Substitutions in a minibinder against GrdX

The target is the GrdX protein from Bacillota, or possibly one domain of it. Its site combines a helical face, where Phe106, Ile109 and Leu113 lie among the acidic Asp105 and Asp112, with loops that carry Asp56, Arg93, Pro96 and Trp98.

Target sequence: MIISNNKLVNENLSTHVEVLFSEMTLLETMEKARDLIHKGYILLTHPLSGSIKPNDTPYKSIALEKRLGPVDFQSMEIMEQSIARTRSLLEQRAVPDWPEECLEDFRAIDLDLIRNALRI

Starting binder, 93 residues: QLSSEKREEILEKLEDFFIRFKIRFGGKDEEVLKEVFKLFEELVRTAIEDGDLDSEELERAVDGSDDGFDPDVKKFLKRLLRIFEAIIKDLLQ

Structure prediction before any mutation:
């Protein structure tokens, strides 16, 4: 399953995996992924994978898998550290008001990164 | 003149990057891939901040690479290049 605010991920990958798409901020996407981890999901991808900072790109896709058992401590630790880092960066500098051409490139890169990570 | 030597150095590093990227892209090691992307960002930063290369020259270097013919990978690299340029220019204003 992928949780994402990127419409290209929903349009291109929903036929391969379950996609939870919503028009939400990058930070809200990460907070919803944390909620899923509390419900027994495990991270398949690092929330801050890739070189593009969360205060430069407005888009985020995170892959998770549901497991039976207790909350995965490693996933929770990674997710909380990632959220804290993201909040810190956004306090230093907000995501720029990018022109649509840049937003298109940010969306395409996010799709390609999650597709490569899942090999789909 | 002086920028000409630095320009050649950047283009050589970019060629070395393409070789490293081709070997590692599609691999399972996400941390290695992350370091490769950091190298690309640093090369773009150096080229643009020093004024030695513009983005069009860098795009032509990506297109002219003979390290493997996967048009989707070249398209991805060109998008990433444009994004890093936009980010760098925003920080410099």
């Amino acid at each position: 399953m992928i949780i994402s605010n990127n419409k290209l991920v929903n349009e291109n990958l929903s036929t391969h995996v379950e996609v939870l798409f919503s028009e939400m901020t990058l930070l809200e996407t990460m907070e919803k992924a944390r909620d899923l981890i509390h419900k027994g999901y495990i991270l398949l991808t690092h929330p801050l994978s890739g070189s593009i900072k969360p205060n430069d790109t407005p888009y985020k896709s995170i892959a998770l898998e549901k497991r039976l058992g207790p909350v995965d401590f490693q996933s929770m630790e990674i997710m909380e550290q990632s959220i804290a880092r993201t909040r810190s960066l956004l306090e230093q500098r907000a995501v720029p008001d990018w022109p649509e051409e840049c937003l298109e490139d940010f969306r395409a890169i996010d799709l390609d990164l999650i597709r490569n990570a899942l090999r789909i | 003149q002086l920028s000409s030597e630095k320009r050649e150095e950047i283009l050589e590093k970019l060629e070395d990057f393409f070789i490293r990227f081709k070997i590692r892209f599609g691999g399972k090691d996400e941390e290695v891939l992350k370091e490769v992307f950091k190298l690309f960002e640093e090369l773009v930063r150096t080229a643009i901040e020093d004024g030695d290369l513009d983005s069009e020259e860098l795009e032509r270097a990506v297109d002219g690479s003979d390290d493997g013919f996967d048009p989707d990978v070249k398209k991805f690299l060109k998008r990433l290049l444009r994004i890093f340029e936009a980010i760098i220019k925003d920080l410099l204003q």

All structures and binding outcomes here are computed predictions, not measurements.

The starting binder, the first lead, relies mostly on helix 4. Its Phe76, Leu80 and Ile83 cover the target's helical face, Arg79 and Arg82 pair with target Asp105, and Ala86, Ile87 and Asp90 meet target Trp98. Substitutions always refer to the binder.

Phe25→Gln/Arg82→Tyr/Ile87→Thr gives a large predicted loss. In the current lead, Phe25 on helix 1 touches target Asn116, Arg82 makes its salt bridge, and Ile87 rests against target Asp56, Trp98 and Phe106. The design cannot be placed reliably, and no single substitution can be blamed.

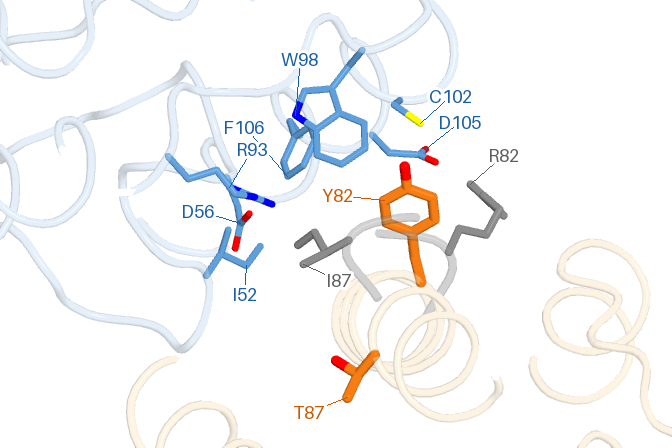
Ile87→Thr and Arg82→Tyr are overlaid on the earlier pose near target Trp98, Asp105 and Phe106, with old side chains gray, new ones orange and target residues blue. Here and below, any dashes link polar atoms that lie close in one sampled model; the text goes by what most predictions agree on, which may be fewer bonds.

Leu80→Phe/Ile83→Thr/Ala86→Phe also brings a large predicted loss. These helix 4 positions originally cover target Trp98, Asp105, Phe106 and Ile109. Two added rings may crowd the interface while threonine makes it more polar, but there is no dependable pose to check this against.

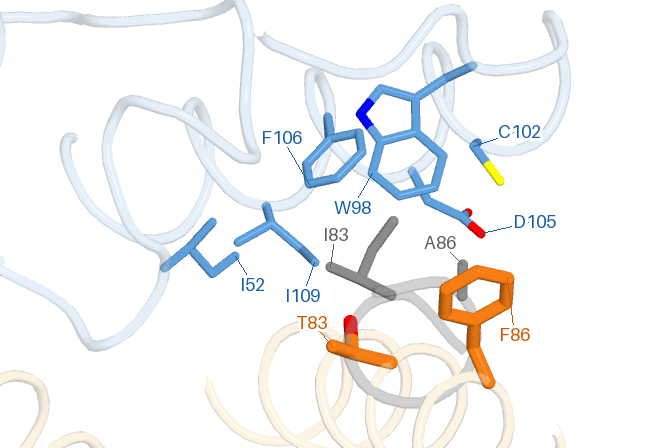
Ile83→Thr and Ala86→Phe are laid onto the earlier pose beside target Trp98, Phe106 and Ile109.

With Asp16→Asn, the predicted loss is large. Asp16, on helix 1, has no consistent target partner, and the neutral amide version finds no clear binding position. The contacts do not explain this result.

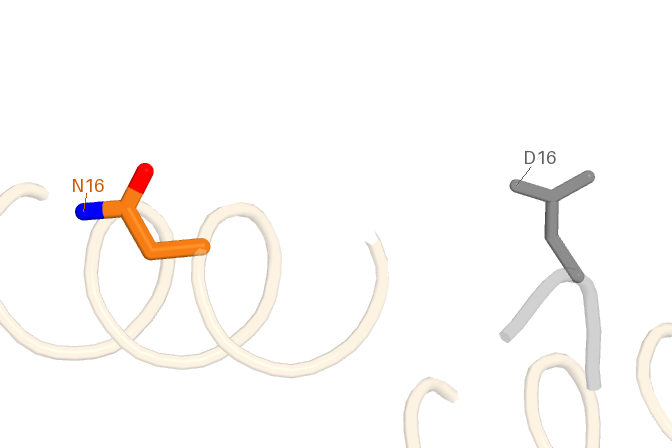
Asp16→Asn is shown on the earlier pose, with no target residue near enough to draw.

Leu80→Phe alone produces a large predicted loss. Leucine lies against target Ile109, whereas the phenylalanine design has no trustworthy placement. A rigid ring may fit this spot poorly, and it is enough to cause a loss without the changes at 83 and 86.

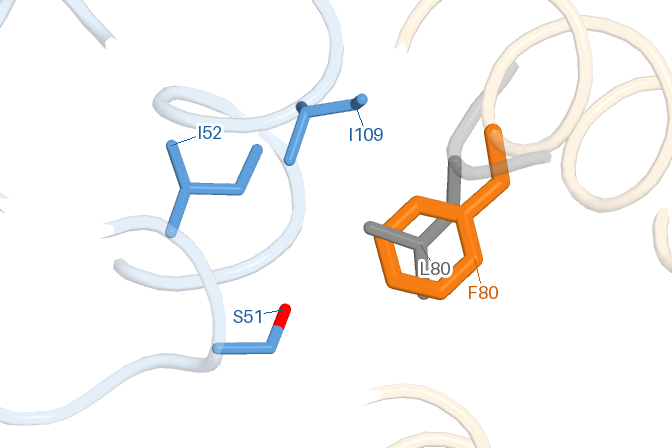
Leu80→Phe appears with target Ser51, Ile52 and Ile109.

Glu41→Ile leads to a large predicted loss. Glu41 sits on helix 2 without a lasting target contact, and the complex becomes uncertain once it is hydrophobic. No lost contact accounts for this.

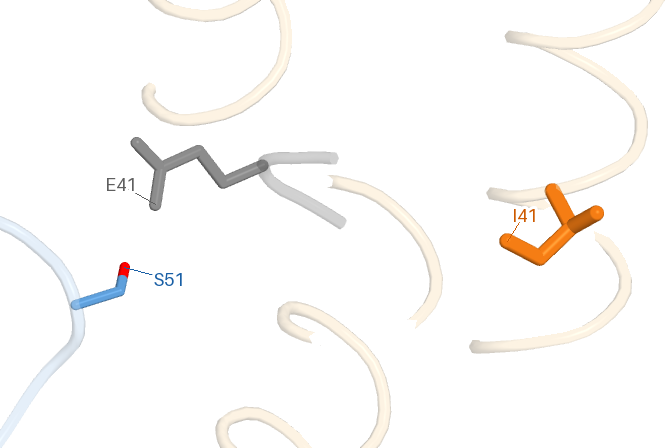
Glu41→Ile is overlaid on the earlier pose near target Ser51.

Ile23→Phe/Ile87→Val yields a predicted gain and becomes the current lead. On helix 1, Phe23 reaches target Gly50, where isoleucine had no regular contact. Val87 keeps target Asp56 and Trp98 but lets go of Phe106. Binder Arg20 and Arg24 also pick up target Ile52 and Asp112, respectively. Closer engagement of helix 1 may be the reason, though the two substitutions are not separated.

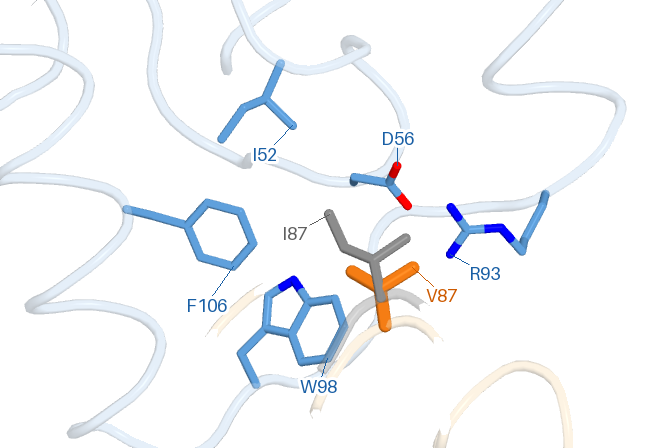
Ile87→Val is shown among target Asp56, Trp98 and Phe106.

Arg20→Val delivers a large predicted gain and is carried forward. Arginine lay along target Gly50, Ser51 and Ile52 and hydrogen-bonded to the Ser51 backbone. Valine keeps only the packing against Ser51 and Ile52, and binder Ile83 loses target Ile109. A compact nonpolar group seems to suit this loop better than a long charged one, even at the price of a hydrogen bond.

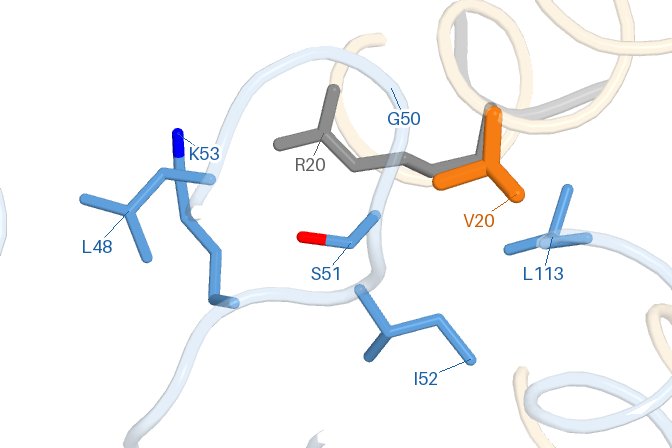
Arg20→Val is shown beside target Gly50, Ser51, Ile52 and Leu113.

Arg82→Asn leaves predicted binding about level, so the current lead stands. The salt bridge from helix 4 to target Asp105 gives way to a glancing contact. That bridge appears dispensable, perhaps because binder Arg79 also pairs with Asp105.

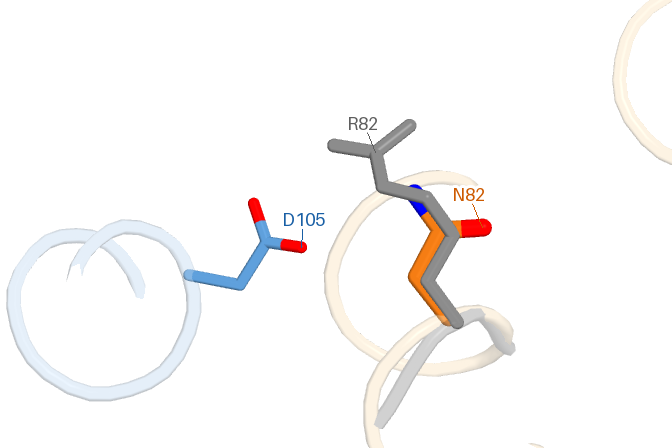
Arg82→Asn appears with target Asp105.

For Phe17→Arg/Phe23→Trp/Ile83→Val, the result is a large predicted loss. Position 17 on helix 1 trades packing against target Ile52 for a salt bridge to Asp56. Trp23 spreads from target Gly50 to Ser49 as well, and position 83 exchanges target Ile52 for Ile109. Uncovering that hydrophobic Ile52 from two sides may outweigh the new contacts.

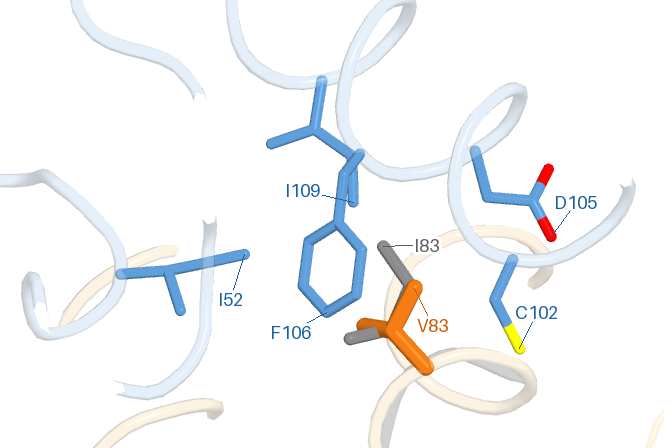
Ile83→Val is shown with target Ile52, Asp105, Phe106 and Ile109.

Phe23→Met/Arg79→Lys makes little predicted difference and is not kept. Methionine still covers target Gly50. Lysine lies along target Asp105, Ala108 and Ile109 as arginine did, without the salt bridge. Preserved packing may be what matters at both positions.

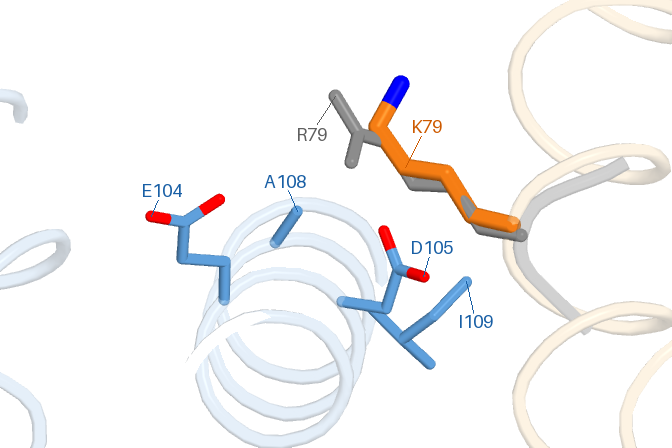
Arg79→Lys is shown beside target Asp105, Ala108 and Ile109.

Val20→Ser/Phe76→Gln incurs a large predicted loss. Valine's contacts with target Ser51 and Ile52 shrink to a brush with Ser51. Gln76 only grazes target Ile109, where the ring spanned Ile109, Asp112 and Leu113. Binder Phe17 also loses target Ile52, and Arg24 loses its hydrogen bond to target Asn116. Polar groups probably cover these patches poorly, although each substitution's share is unknown.

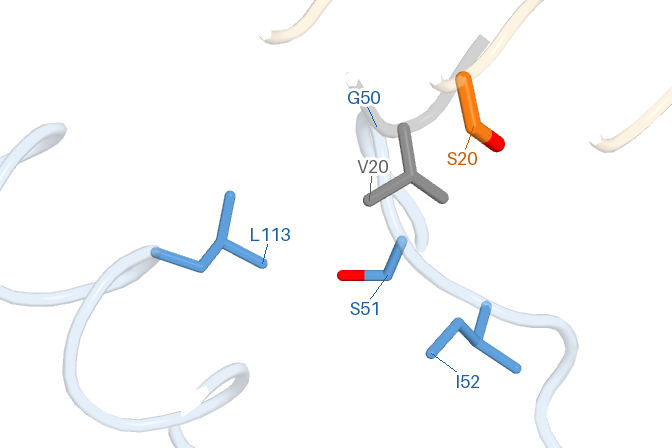
Val20→Ser appears with target Ser51, Ile52 and Leu113.

After Asp90→His, the prediction is essentially unchanged, and the current lead stays. Histidine, near the end of helix 4, still rests on target Pro96 and Trp98 but lacks the salt bridge to Arg93, suggesting that this charge pair adds little.

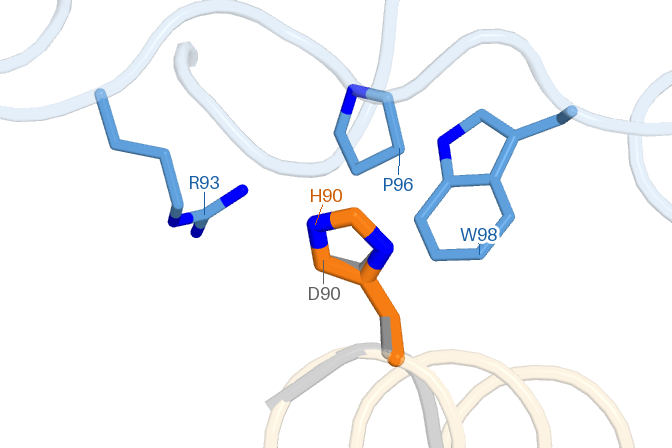
Asp90→His is shown with target Arg93, Pro96 and Trp98.

Asp90→Ser likewise comes out about even and is set aside. Serine retains only target Trp98, giving up both Arg93 and Pro96. Position 90 thus seems tolerant of changes in size and charge.

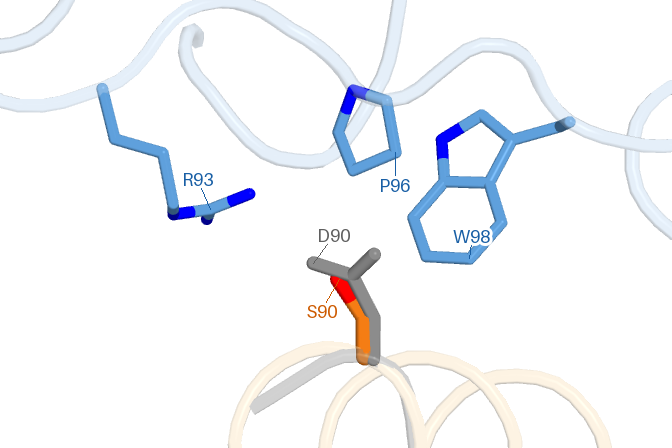
Asp90→Ser is shown near target Arg93, Pro96 and Trp98.

Phe76→Trp/Leu80→Met/Ile83→Val registers a predicted loss. Trp76 hydrogen-bonds to target Asp112 but leaves Ile109 and Leu113. Met80 settles against target Ile109, which leucine only skims in the current lead, and Val83 again swaps target Ile52 for Ile109. The new contacts may not repay the hydrophobic coverage given up at 76 and 83.

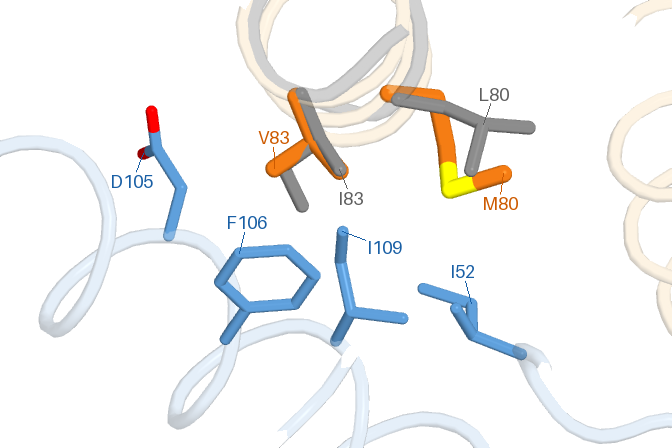
Ile83→Val and Leu80→Met appear with target Ile52, Phe106 and Ile109.

Leu14→Ala/Asp16→Asn/Ile83→Leu gives a predicted gain and takes over as the current lead. Position 14 on helix 1 has no stable target contact before or after. Asp16 by now forms a salt bridge with target Lys53; asparagine instead hydrogen-bonds to the target backbone at Ser51 and Lys53 and lies against Ile52 and Lys53. Leu83 keeps target Asp105 and Phe106 while exchanging Ile52 for Cys102, and binder Val20 adds target Leu113. Asp16→Asn was a large predicted loss in the starting binder, so it may suit only a helix 1 already seated against this loop. Its own contribution here is not isolated.

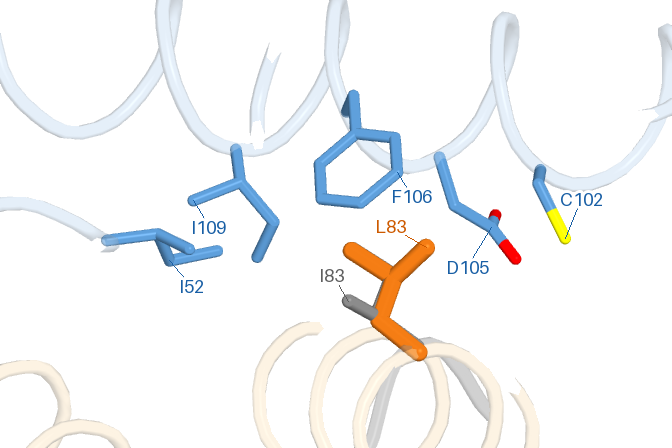
Ile83→Leu is shown among target Cys102, Asp105 and Phe106.

Thr46→Lys/Arg79→Pro is roughly neutral in prediction and is not adopted. Position 46 on helix 2 makes no persistent contact either way. Pro79 retains target Asp105 and Ile109 but loses Ala108 and the salt bridge. Proline often disturbs helices, yet no net cost appears here.

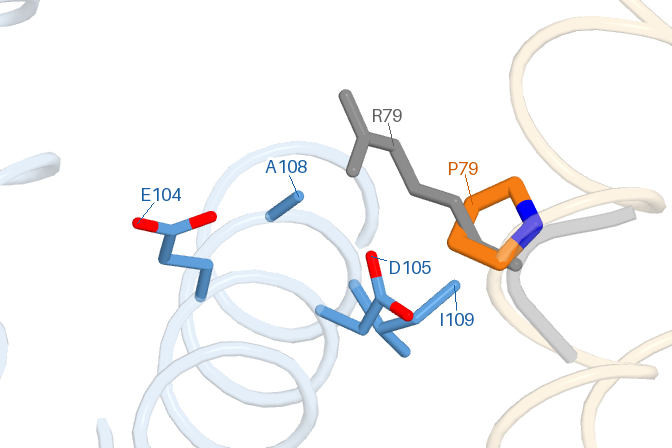
Arg79→Pro appears beside target Asp105, Ala108 and Ile109.

Phe76→Ile/Val87→Leu results in a predicted loss. Ile76 holds target Ile109 and Asp112 but misses Leu113, and binder Arg24 loses its hydrogen bond to target Asn116. Leu87 meets target Asp56 and Trp98 just as valine did. The contacts point toward the missing ring at 76, without excluding an effect at 87.

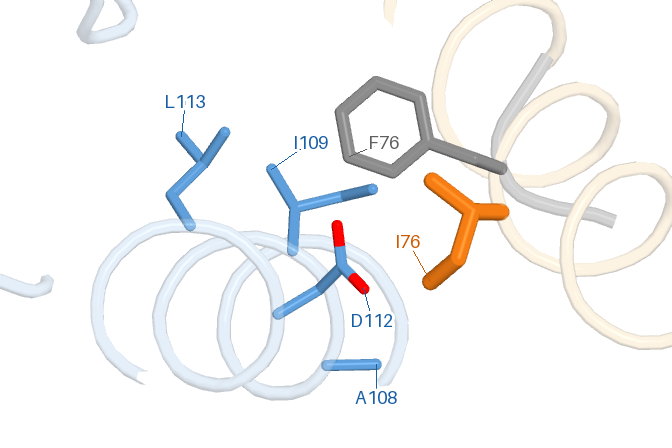
Phe76→Ile is shown with target Ile109, Asp112 and Leu113.

The best design overall carries Leu14→Ala/Asp16→Asn/Arg20→Val/Ile23→Phe/Ile83→Leu/Ile87→Val. It shows a large predicted gain over the start, with a confidently modelled interface.

Final sequence: QLSSEKREEILEKAENFFIVFKFRFGGKDEEVLKEVFKLFEELVRTAIEDGDLDSEELERAVDGSDDGFDPDVKKFLKRLLRLFEAVIKDLLQ

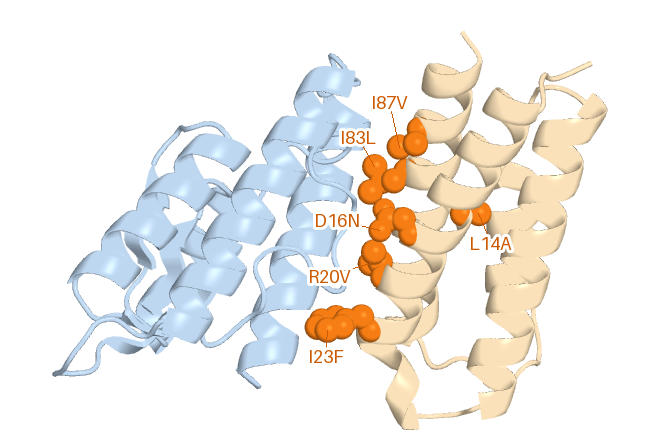
The whole final complex shows the target in pale blue and the binder in pale orange, with side chains that differ from the start as orange spheres.

The predictions favor a binder that covers both the target's Gly50 to Lys53 loop and its helical face. On helix 1, the clearest preference is a compact hydrophobic valine at 20. Around it, Phe17 covers target Ile52, phenylalanine or methionine at 23 covers target Gly50, Asn16 bonds to the loop backbone, and Arg24 engages target Asp112 and Asn116. On helix 4, the favored designs have Phe76 across target Ile109 and Leu113, leucine at 83 against target Phe106, and valine at 87 against target Trp98, though this evidence comes from combined substitutions.

The salt bridges from binder positions 79, 82 and 90 each appear optional. The predictions argue against arginine at 20 and, at least in the starting binder, phenylalanine at 80. They also disfavor combinations that replace Phe76, shrink position 83, or put polar side chains at 17 or 20 in place of the packing on target Ile52.